# Side-chain edits in a minibinder against a Bacteroidota SCP domain-containing protein

The target was an SCP domain-containing protein from Bacteroidota, possibly a single domain of it.

Target sequence: MNRFLQACLCIFLFITSCEKNSEVQSENLQPTPASVGLNSELVLKLVNEKRSAGCNCGTTAMPPVAALKWNNLLAAAALAHSKDMDANNYFSHTSPDGRNAGDRITAAGYKWMAYGENIAAGQPTEQAVFDAWINSEGHCKNIMSAGFNELGAAKAGKYWTQEFGRQ

Starting minibinder sequence: QEKKGAMFFIKDDDGNPYELDLDGSPLPTEYKLYKQSTNPKNRKFIKELIDQYELVKRYSKDESYKKYRQ

The two are predicted to dock like this:
Amino acid sequence: MNRFLQACLCIFLFITSCEKNSEVQSENLQPTPASVGLNSELVLKLVNEKRSAGCNCGTTAMPPVAALKWNNLLAAAALAHSKDMDANNYFSHTSPDGRNAGDRITAAGYKWMAYGENIAAGQPTEQAVFDAWINSEGHCKNIMSAGFNELGAAKAGKYWTQEFGRQ
Amino acid sequence: QEKKGAMFFIKDDDGNPYELDLDGSPLPTEYKLYKQSTNPKNRKFIKELIDQYELVKRYSKDESYKKYRQ
């Protein structure tokens, strides 16, 4: 009966110290640049720097607001829209089949309480499209809205899409 | 160059979508939905939108906030 004490102490100490609760199951929070056709970290950084500082949207002074978090469902909806605009040669919030951003976000599985969409075409870089949006009153107001806490974005061909959300 | 505007939508308690006017000054939709809402989460969210708009109005008009408007 005495062998029980010796075996338990040596083996279980090594195994227990190495066995951390596995945390691999929830890490869909990191988008990849290749999956959305743009640098998602740069897009989020540009948006959150402006949100932190406040800015003028046209003649409207917008106070600082909380940072957005990246959301992969919003990014999937953004990618679907940019791809559809590229494949079918149109530039609109509404696709030729009558779907809008709300339909695409819902189809991606995002249960929105609010959403916003910014689109652009032809800008060559994330900085260039951000500058165009921030200098446009309506797009700037979406970027600066306290109504959203999440962002996803994508580029396909020349078409850029931002999807803002609140679940 | 960009040619289309931006879109912003919210829902009432029944899930009906309402487009917000990003270029408008008053909040008729948000005030209406707030008065009608009995869902605590949605009511709180609509209140946050209203409070943000009232802050933006004061931030834009009040000379005491001028240094924060650059």

All structures here were predicted, and every verdict on binding was computed from them rather than measured.

## Candidate 1: F8->Q

F8, on the binder's first strand, rested against target S145 and F148. The F8->Q variant's predicted affinity probably sank below that of the starting design, which remained the parent, meaning the best design so far.

Q8 still touched target F148 and formed a hydrogen bond to N142, but left S145. Binder K11 also lost its hydrogen bond to the backbone of target W112. New polar contacts apparently did not repay the loss of an aromatic ring.

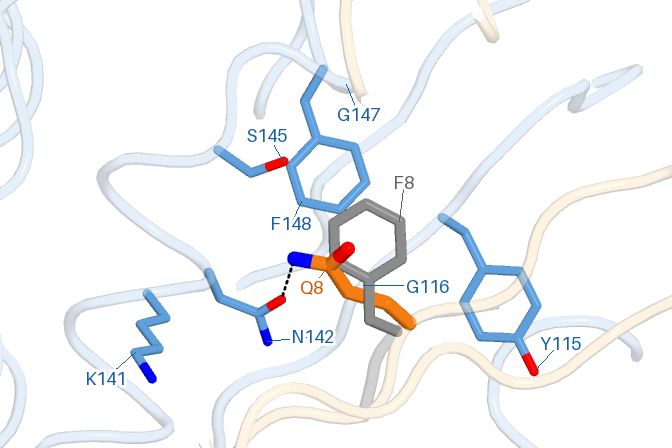
F8->Q near target N142, S145 and F148, with the old side chain gray, the new one orange and target residues blue. Throughout, dashed lines are the polar contacts of just the one model drawn; the description keeps to bonds found in a majority of the models.

## Candidate 2: Y59->F

Y59, on the binder's second helix, lay across target A61, M62 and P63. Modelled binding after Y59->F was about the same, and the parent was kept.

F59 covered the same residues, while binder Y65 replaced R69 against target A61. The tyrosine hydroxyl seemed to contribute little on this nonpolar stretch.

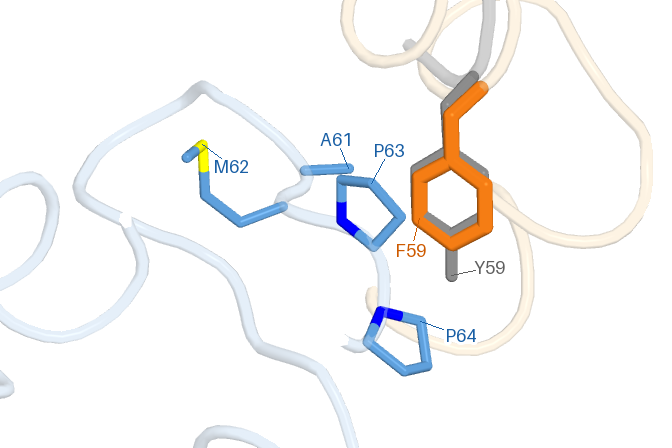
Y59->F beside target A61, M62, P63 and P64.

## Candidate 3: A6->Y

A6, on the binder's first strand, touched G138 and H139 in a target helix. With A6->Y in place, the binder was predicted to hold the target more tightly, and this candidate became the parent.

Y6 kept both contacts and made a backbone hydrogen bond with target H93. Elsewhere, binder M7 reached target Y115, binder L49 met target G147, and binder Q52 bonded to the backbone of target M144. Glycine leaves a helix surface exposed, so a flat ring may have covered the area around target G138 better than a methyl group could.

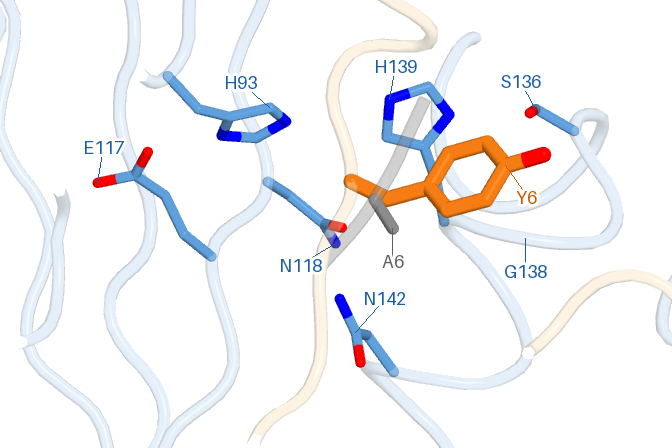
A6->Y among target H93, G138, H139 and N142.

## Candidate 4: R69->L

R69, on the binder's third helix, only grazed target N56 and A61. In the predictions, R69->L seemed to do nothing for binding, and it was set aside.

L69 settled against target G54, C55, A61 and M62. Leucine appeared to fit this largely nonpolar patch, but the added contact brought no clear advantage.

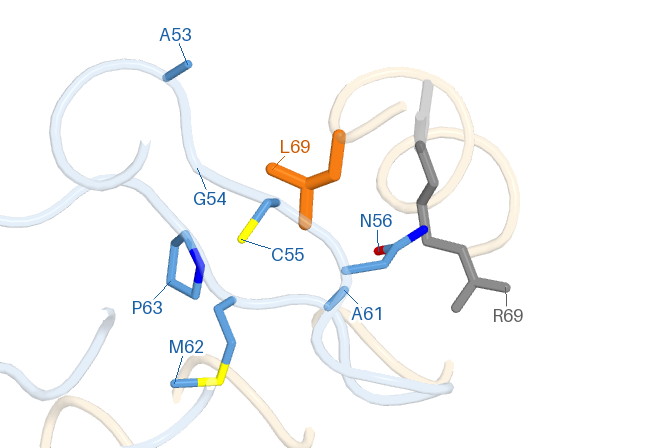
R69->L near target G54, C55, N56, A61 and M62.

## Candidate 5: K4->A + Y59->E

K4, in the binder's opening loop, brushed target H139, while binder Y59 on the second helix leaned on target A61 and P63. The computed consequence of K4->A + Y59->E for complex formation was a loss, so the parent stood.

A4 made only faint contact with target F91, I119 and H139. E59 kept target P63 but left A61, and binder V56 lost its own contact with target P63. A carboxylate on a nonpolar surface was a plausible cost, although neither edit was tested alone.

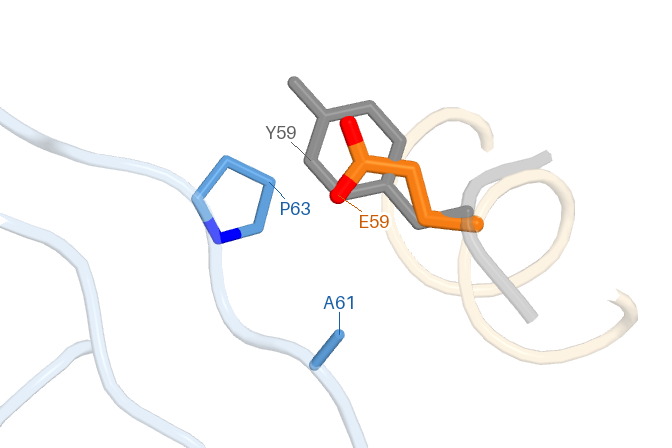
Y59->E beside target A61 and P63.

## Candidate 6: Q52->F

Q52, on the binder's second helix, hydrogen-bonded to the backbone of target M144 and A146 and lay against S145 and A146. The Q52->F variant's predicted affinity probably rose above the parent's, and the edit was carried forward with A6->Y.

F52 gave up those hydrogen bonds but still covered target S145 and A146, and extended to M62, P63 and V65. Binder Y53 gained a hydrogen bond to target S145, while the salt bridge from binder E48 to target R166 disappeared. The ring probably filled a hydrophobic space between two target segments, burying enough surface to outweigh the lost polar contacts.

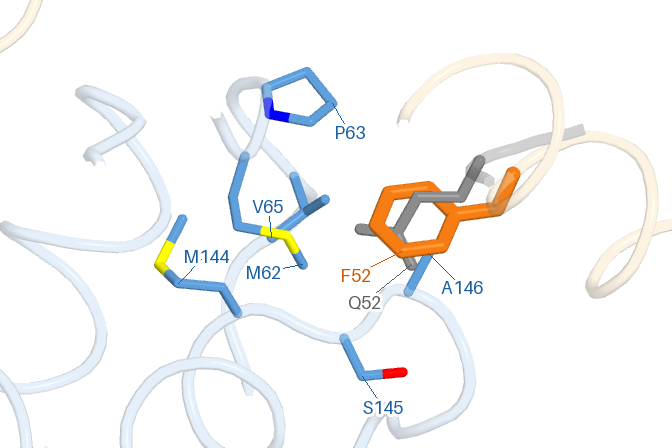
Q52->F among target M62, P63, V65, S145 and A146.

## Candidate 7: S60->Q

S60, on the binder's second helix, formed a hydrogen bond to the backbone of target A61. Predicted binding after S60->Q was essentially unchanged, and serine stayed.

Q60 preserved that bond and added packing against target T60 and A61, and binder E48 regained its salt bridge with target R166. Either polar side chain could apparently serve, with little reward for extra length.

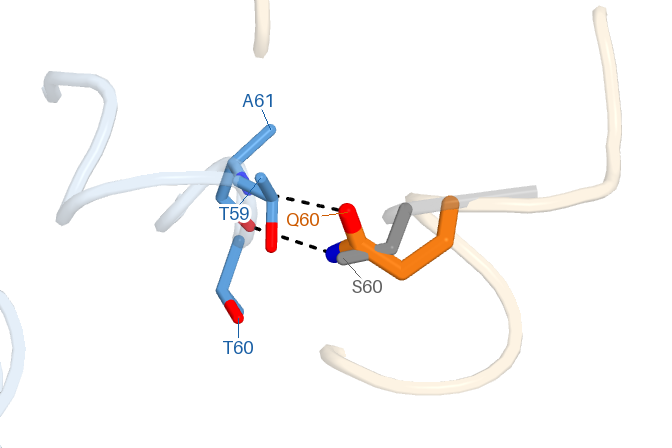
S60->Q beside target T59, T60 and A61.

## Candidate 8: M7->N

M7, on the binder's first strand, touched target H93 and Y115, paired backbone to backbone with E117, and made a backbone hydrogen bond with N142. Carrying M7->N, the binder was expected to bind much as before, and the parent was retained.

N7 lost target Y115 but kept H93 and the main-chain bonds, adding a side-chain bond to the E117 backbone. This position probably depended more on its main chain than on its side chain.

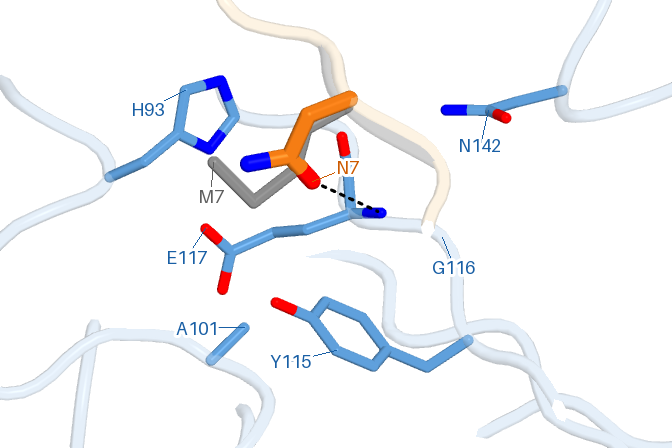
M7->N near target H93, Y115, E117 and N142.

## Candidate 9: K11->W + S60->F

K11, on the binder's first strand, lay against target W112 and M113, bonded to the W112 backbone and paired main chains with M113. Binder S60, on the second helix, bonded to the backbone of target A61. K11->W + S60->F seemed to hurt predicted binding severely, and both edits were dropped.

W11 still touched target W112 and M113 but made neither hydrogen bond, and F60 scarcely reached target A61. Binder K41 also lost its bond to the backbone of target Q167. Bulky rings may have disturbed polar contacts in two separate regions, but the damage could not be assigned to either edit.

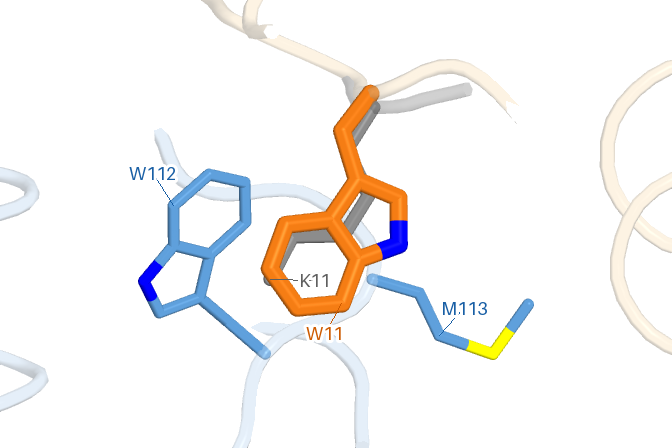
K11->W beside target W112 and M113.

## Candidate 10: M7->I

In the parent's first strand, M7 still contacted target H93 and Y115, with backbone bonds to E117 and N142. M7->I made no appreciable difference to modelled complex formation and was not retained.

I7 preserved all of these interactions and also pressed against target E117. Branched side chains suit strands, and the result again suggested a tolerant position so long as the backbone pairing survived.

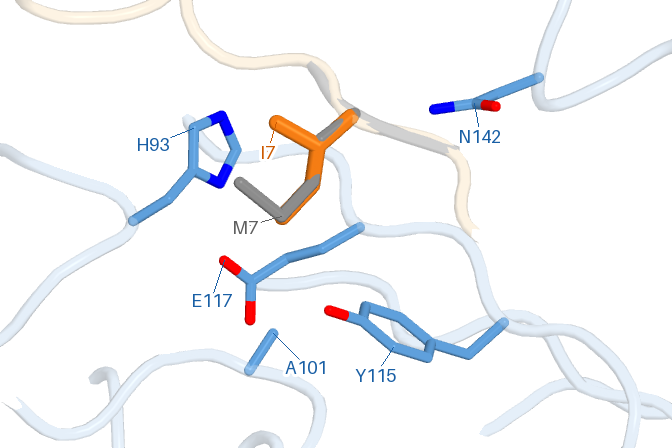
M7->I near target H93, Y115, E117 and N142.

## Candidate 11: K41->E

K41, on the binder's second helix, rested on target M113 and hydrogen-bonded to the backbone of Q167. The K41->E variant's computed affinity probably stayed level with the parent's, and lysine was kept.

E41 lost the bond and only skimmed target M113, and binder K11 lost its main-chain pairing with that residue. Binder E48 recovered its salt bridge with target R166. Either these changes offset one another or the contacts involved mattered little.

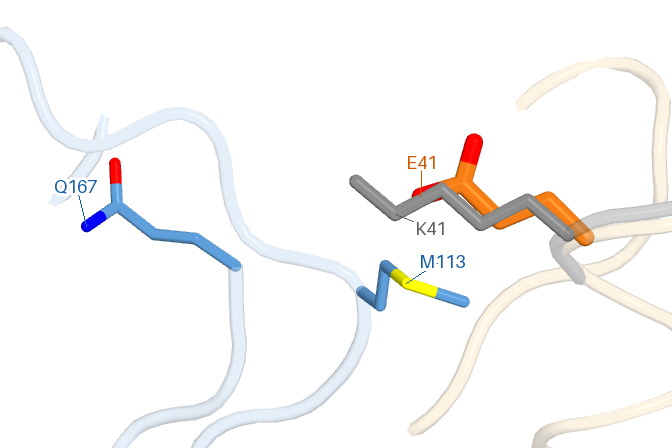
K41->E beside target M113 and Q167.

## Candidate 12: R69->L

In the parent that now carried F52, R69 on the third helix still made only glancing contact with target N56 and A61. Expected binding after R69->L was about the same, leaving the parent in place.

L69 lay against target G54, C55 and A61. As in candidate 4, closer packing at this site was not sufficient by itself.

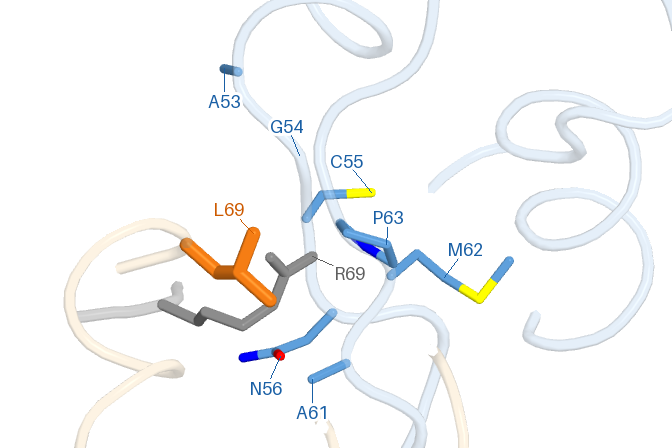
R69->L near target G54, C55, N56 and A61.

## Candidate 13: Y59->L + R69->L

Binder Y59, on the second helix, covered target A61, M62 and P63, while binder R69, on the third, hovered at the edge of target N56 and A61. Once Y59->L + R69->L was introduced, the binder was predicted to bind more tightly, and both edits passed into the parent.

L59 touched only target P63, whereas L69 spread over target G54, C55, N56 and A61. Binder K66 gained a backbone hydrogen bond with target N56. Since R69->L alone had been neutral, the gain appeared to require Y59->L, either by itself or in combination. A smaller residue at 59 may have let the third helix settle closer, but that edit was never tested separately.

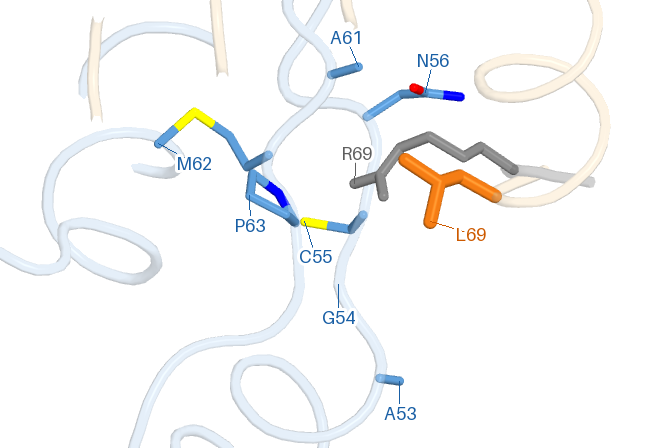
R69->L among target G54, C55, N56, A61 and P63.

## Candidate 14: Y6->N + F45->Q

Y6, on the binder's first strand, covered target G138 and H139 and made a backbone bond with H93. Binder F45, on the second helix, sat against target M113, A114, G147 and R166. Y6->N + F45->Q seemed to hurt binding in the predictions, and the pair was discarded.

N6 had no stable contact with the target. Q45 retained packing only with target R166, though it bonded to the backbone of Q167. Binder G5 also lost its main-chain pairing with target I119. Both edits replaced an aromatic surface with an amide, and either could have contributed.

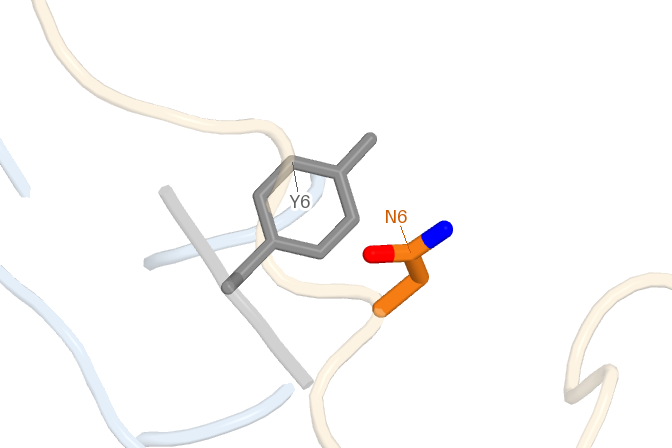
Y6->N with the old binder laid onto the new pose, where no target residue is close enough to be drawn.

## Candidate 15: Y6->D

The parent's Y6 lay on target G138 and H139, with its strand backbone bonded to target H93. For complex formation, Y6->D brought a predicted loss, and tyrosine stayed.

D6 found no lasting partner, and the backbone hydrogen bond of binder K4 shifted from target H139 to H93. Aspartate is short and costly to remove from water, which probably made it a poor substitute for the ring.

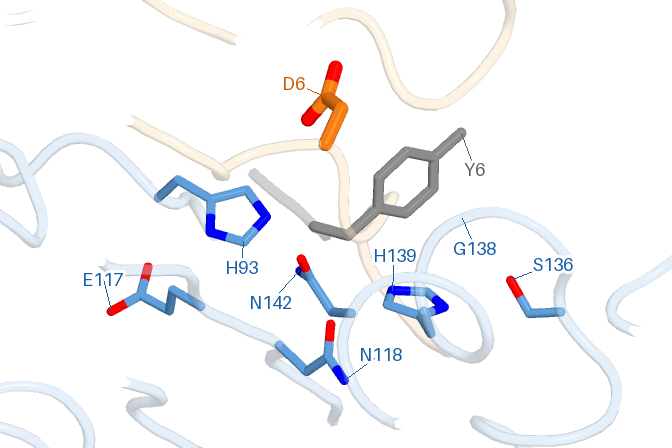
Y6->D near target H93, G138, H139 and N142.

## Candidate 16: Y6->N

Y6->N alone replaced the same strand tyrosine, which contacted target H93, G138 and H139. The variant's modelled affinity probably fell below that of the parent, which was retained.

N6 barely reached target G138 and N142. Binder G5 lost its pairing with target I119, and binder M7 left target Y115. A new salt bridge from binder D23 to target K141 did not compensate. Because a neutral amide also fared worse, lost packing explained the results at position 6 better than charge alone. The cost of F45->Q in candidate 14 remained unresolved.

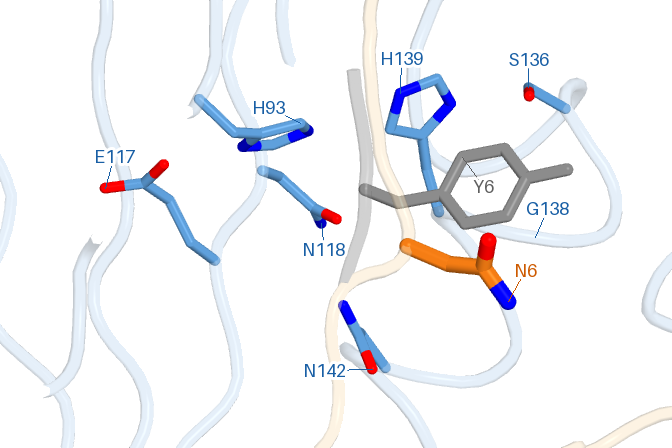
Y6->N near target H93, G138, H139 and N142.

## Candidate 17: L49->H

L49, on the binder's second helix, made only light contact with target A146 and G147. Predicted binding after L49->H was far weaker, and the edit was rejected.

The variant could not be placed reliably on the target, so no new contacts could be read. Leucine's sparse contacts did not explain so large an effect. It may have supported the binder's own fold, or occupied a space unsuited to a polar ring.

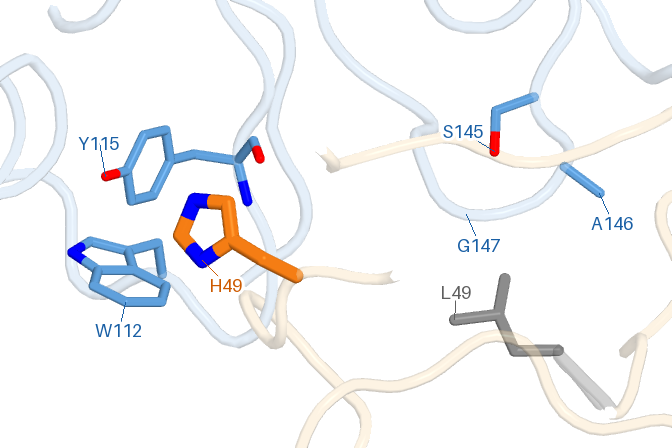
L49->H with the variant laid onto the parent's pose, near target S145, A146 and G147.

## Candidate 18: G5->D

G5, in the loop before the binder's first strand, paired main chains with target I119 and made a backbone bond with H139. With G5->D, the binder was predicted to bind as before, and the parent was kept.

D5 preserved both bonds and touched target F91, while binder K4 lost its backbone bond with target H139. There was apparently room for a side chain, but no net benefit from this one.

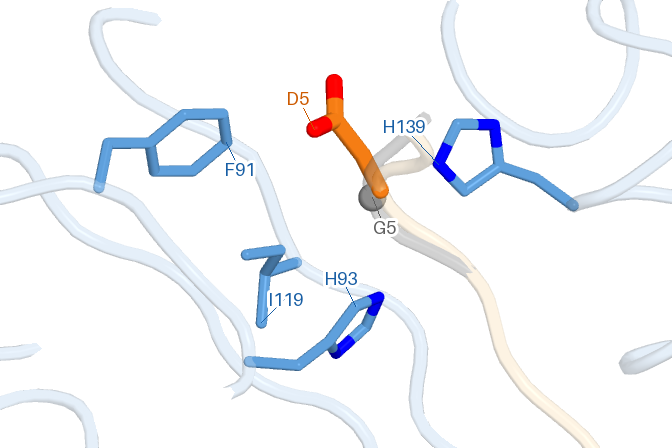
G5->D among target F91, H93, I119 and H139.

## The resulting design: A6->Y + Q52->F + Y59->L + R69->L

Candidate 13 was the best overall. Its predicted binding was far better than that of the starting design, and its interface was modelled with confidence.

Final sequence: QEKKGYMFFIKDDDGNPYELDLDGSPLPTEYKLYKQSTNPKNRKFIKELIDFYELVKRLSKDESYKKYLQ

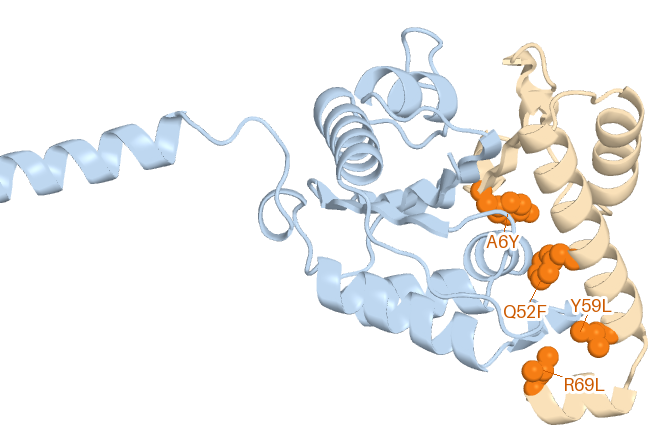
The whole final complex, with the target pale blue, the binder pale orange and side chains that differ from the start as orange spheres.

## What the predictions favored

The predictions favored a binder whose main chain paired with target I119, E117, Y115 and M113, through binder positions 5, 7, 9 and 11. Positions 5 and 7 tolerated the substitutions tried. Their neighbors did best with aromatic side chains: tyrosine at 6 over target G138 and H139, and phenylalanine at 8 against target S145 and F148. Binder F9 and F45 supplied further aromatic packing, though neither was tested alone.

On the helices, the preference was mainly hydrophobic. Binder F52 joined the target's M62, P63 and V65 patch to S145 and A146, and leucines at binder 59 and 69 helped when introduced together. Leucine at binder 49 was worth preserving despite its slight contact.

The models disfavored short polar residues at binder 6, glutamine at 8 and especially histidine at 49. They also penalized K4->A + Y59->E and, far more heavily, K11->W + S60->F. Extra salt bridges and side-chain hydrogen bonds were no dependable guide, and predicted gains came with well-placed nonpolar surface around an intact strand pairing.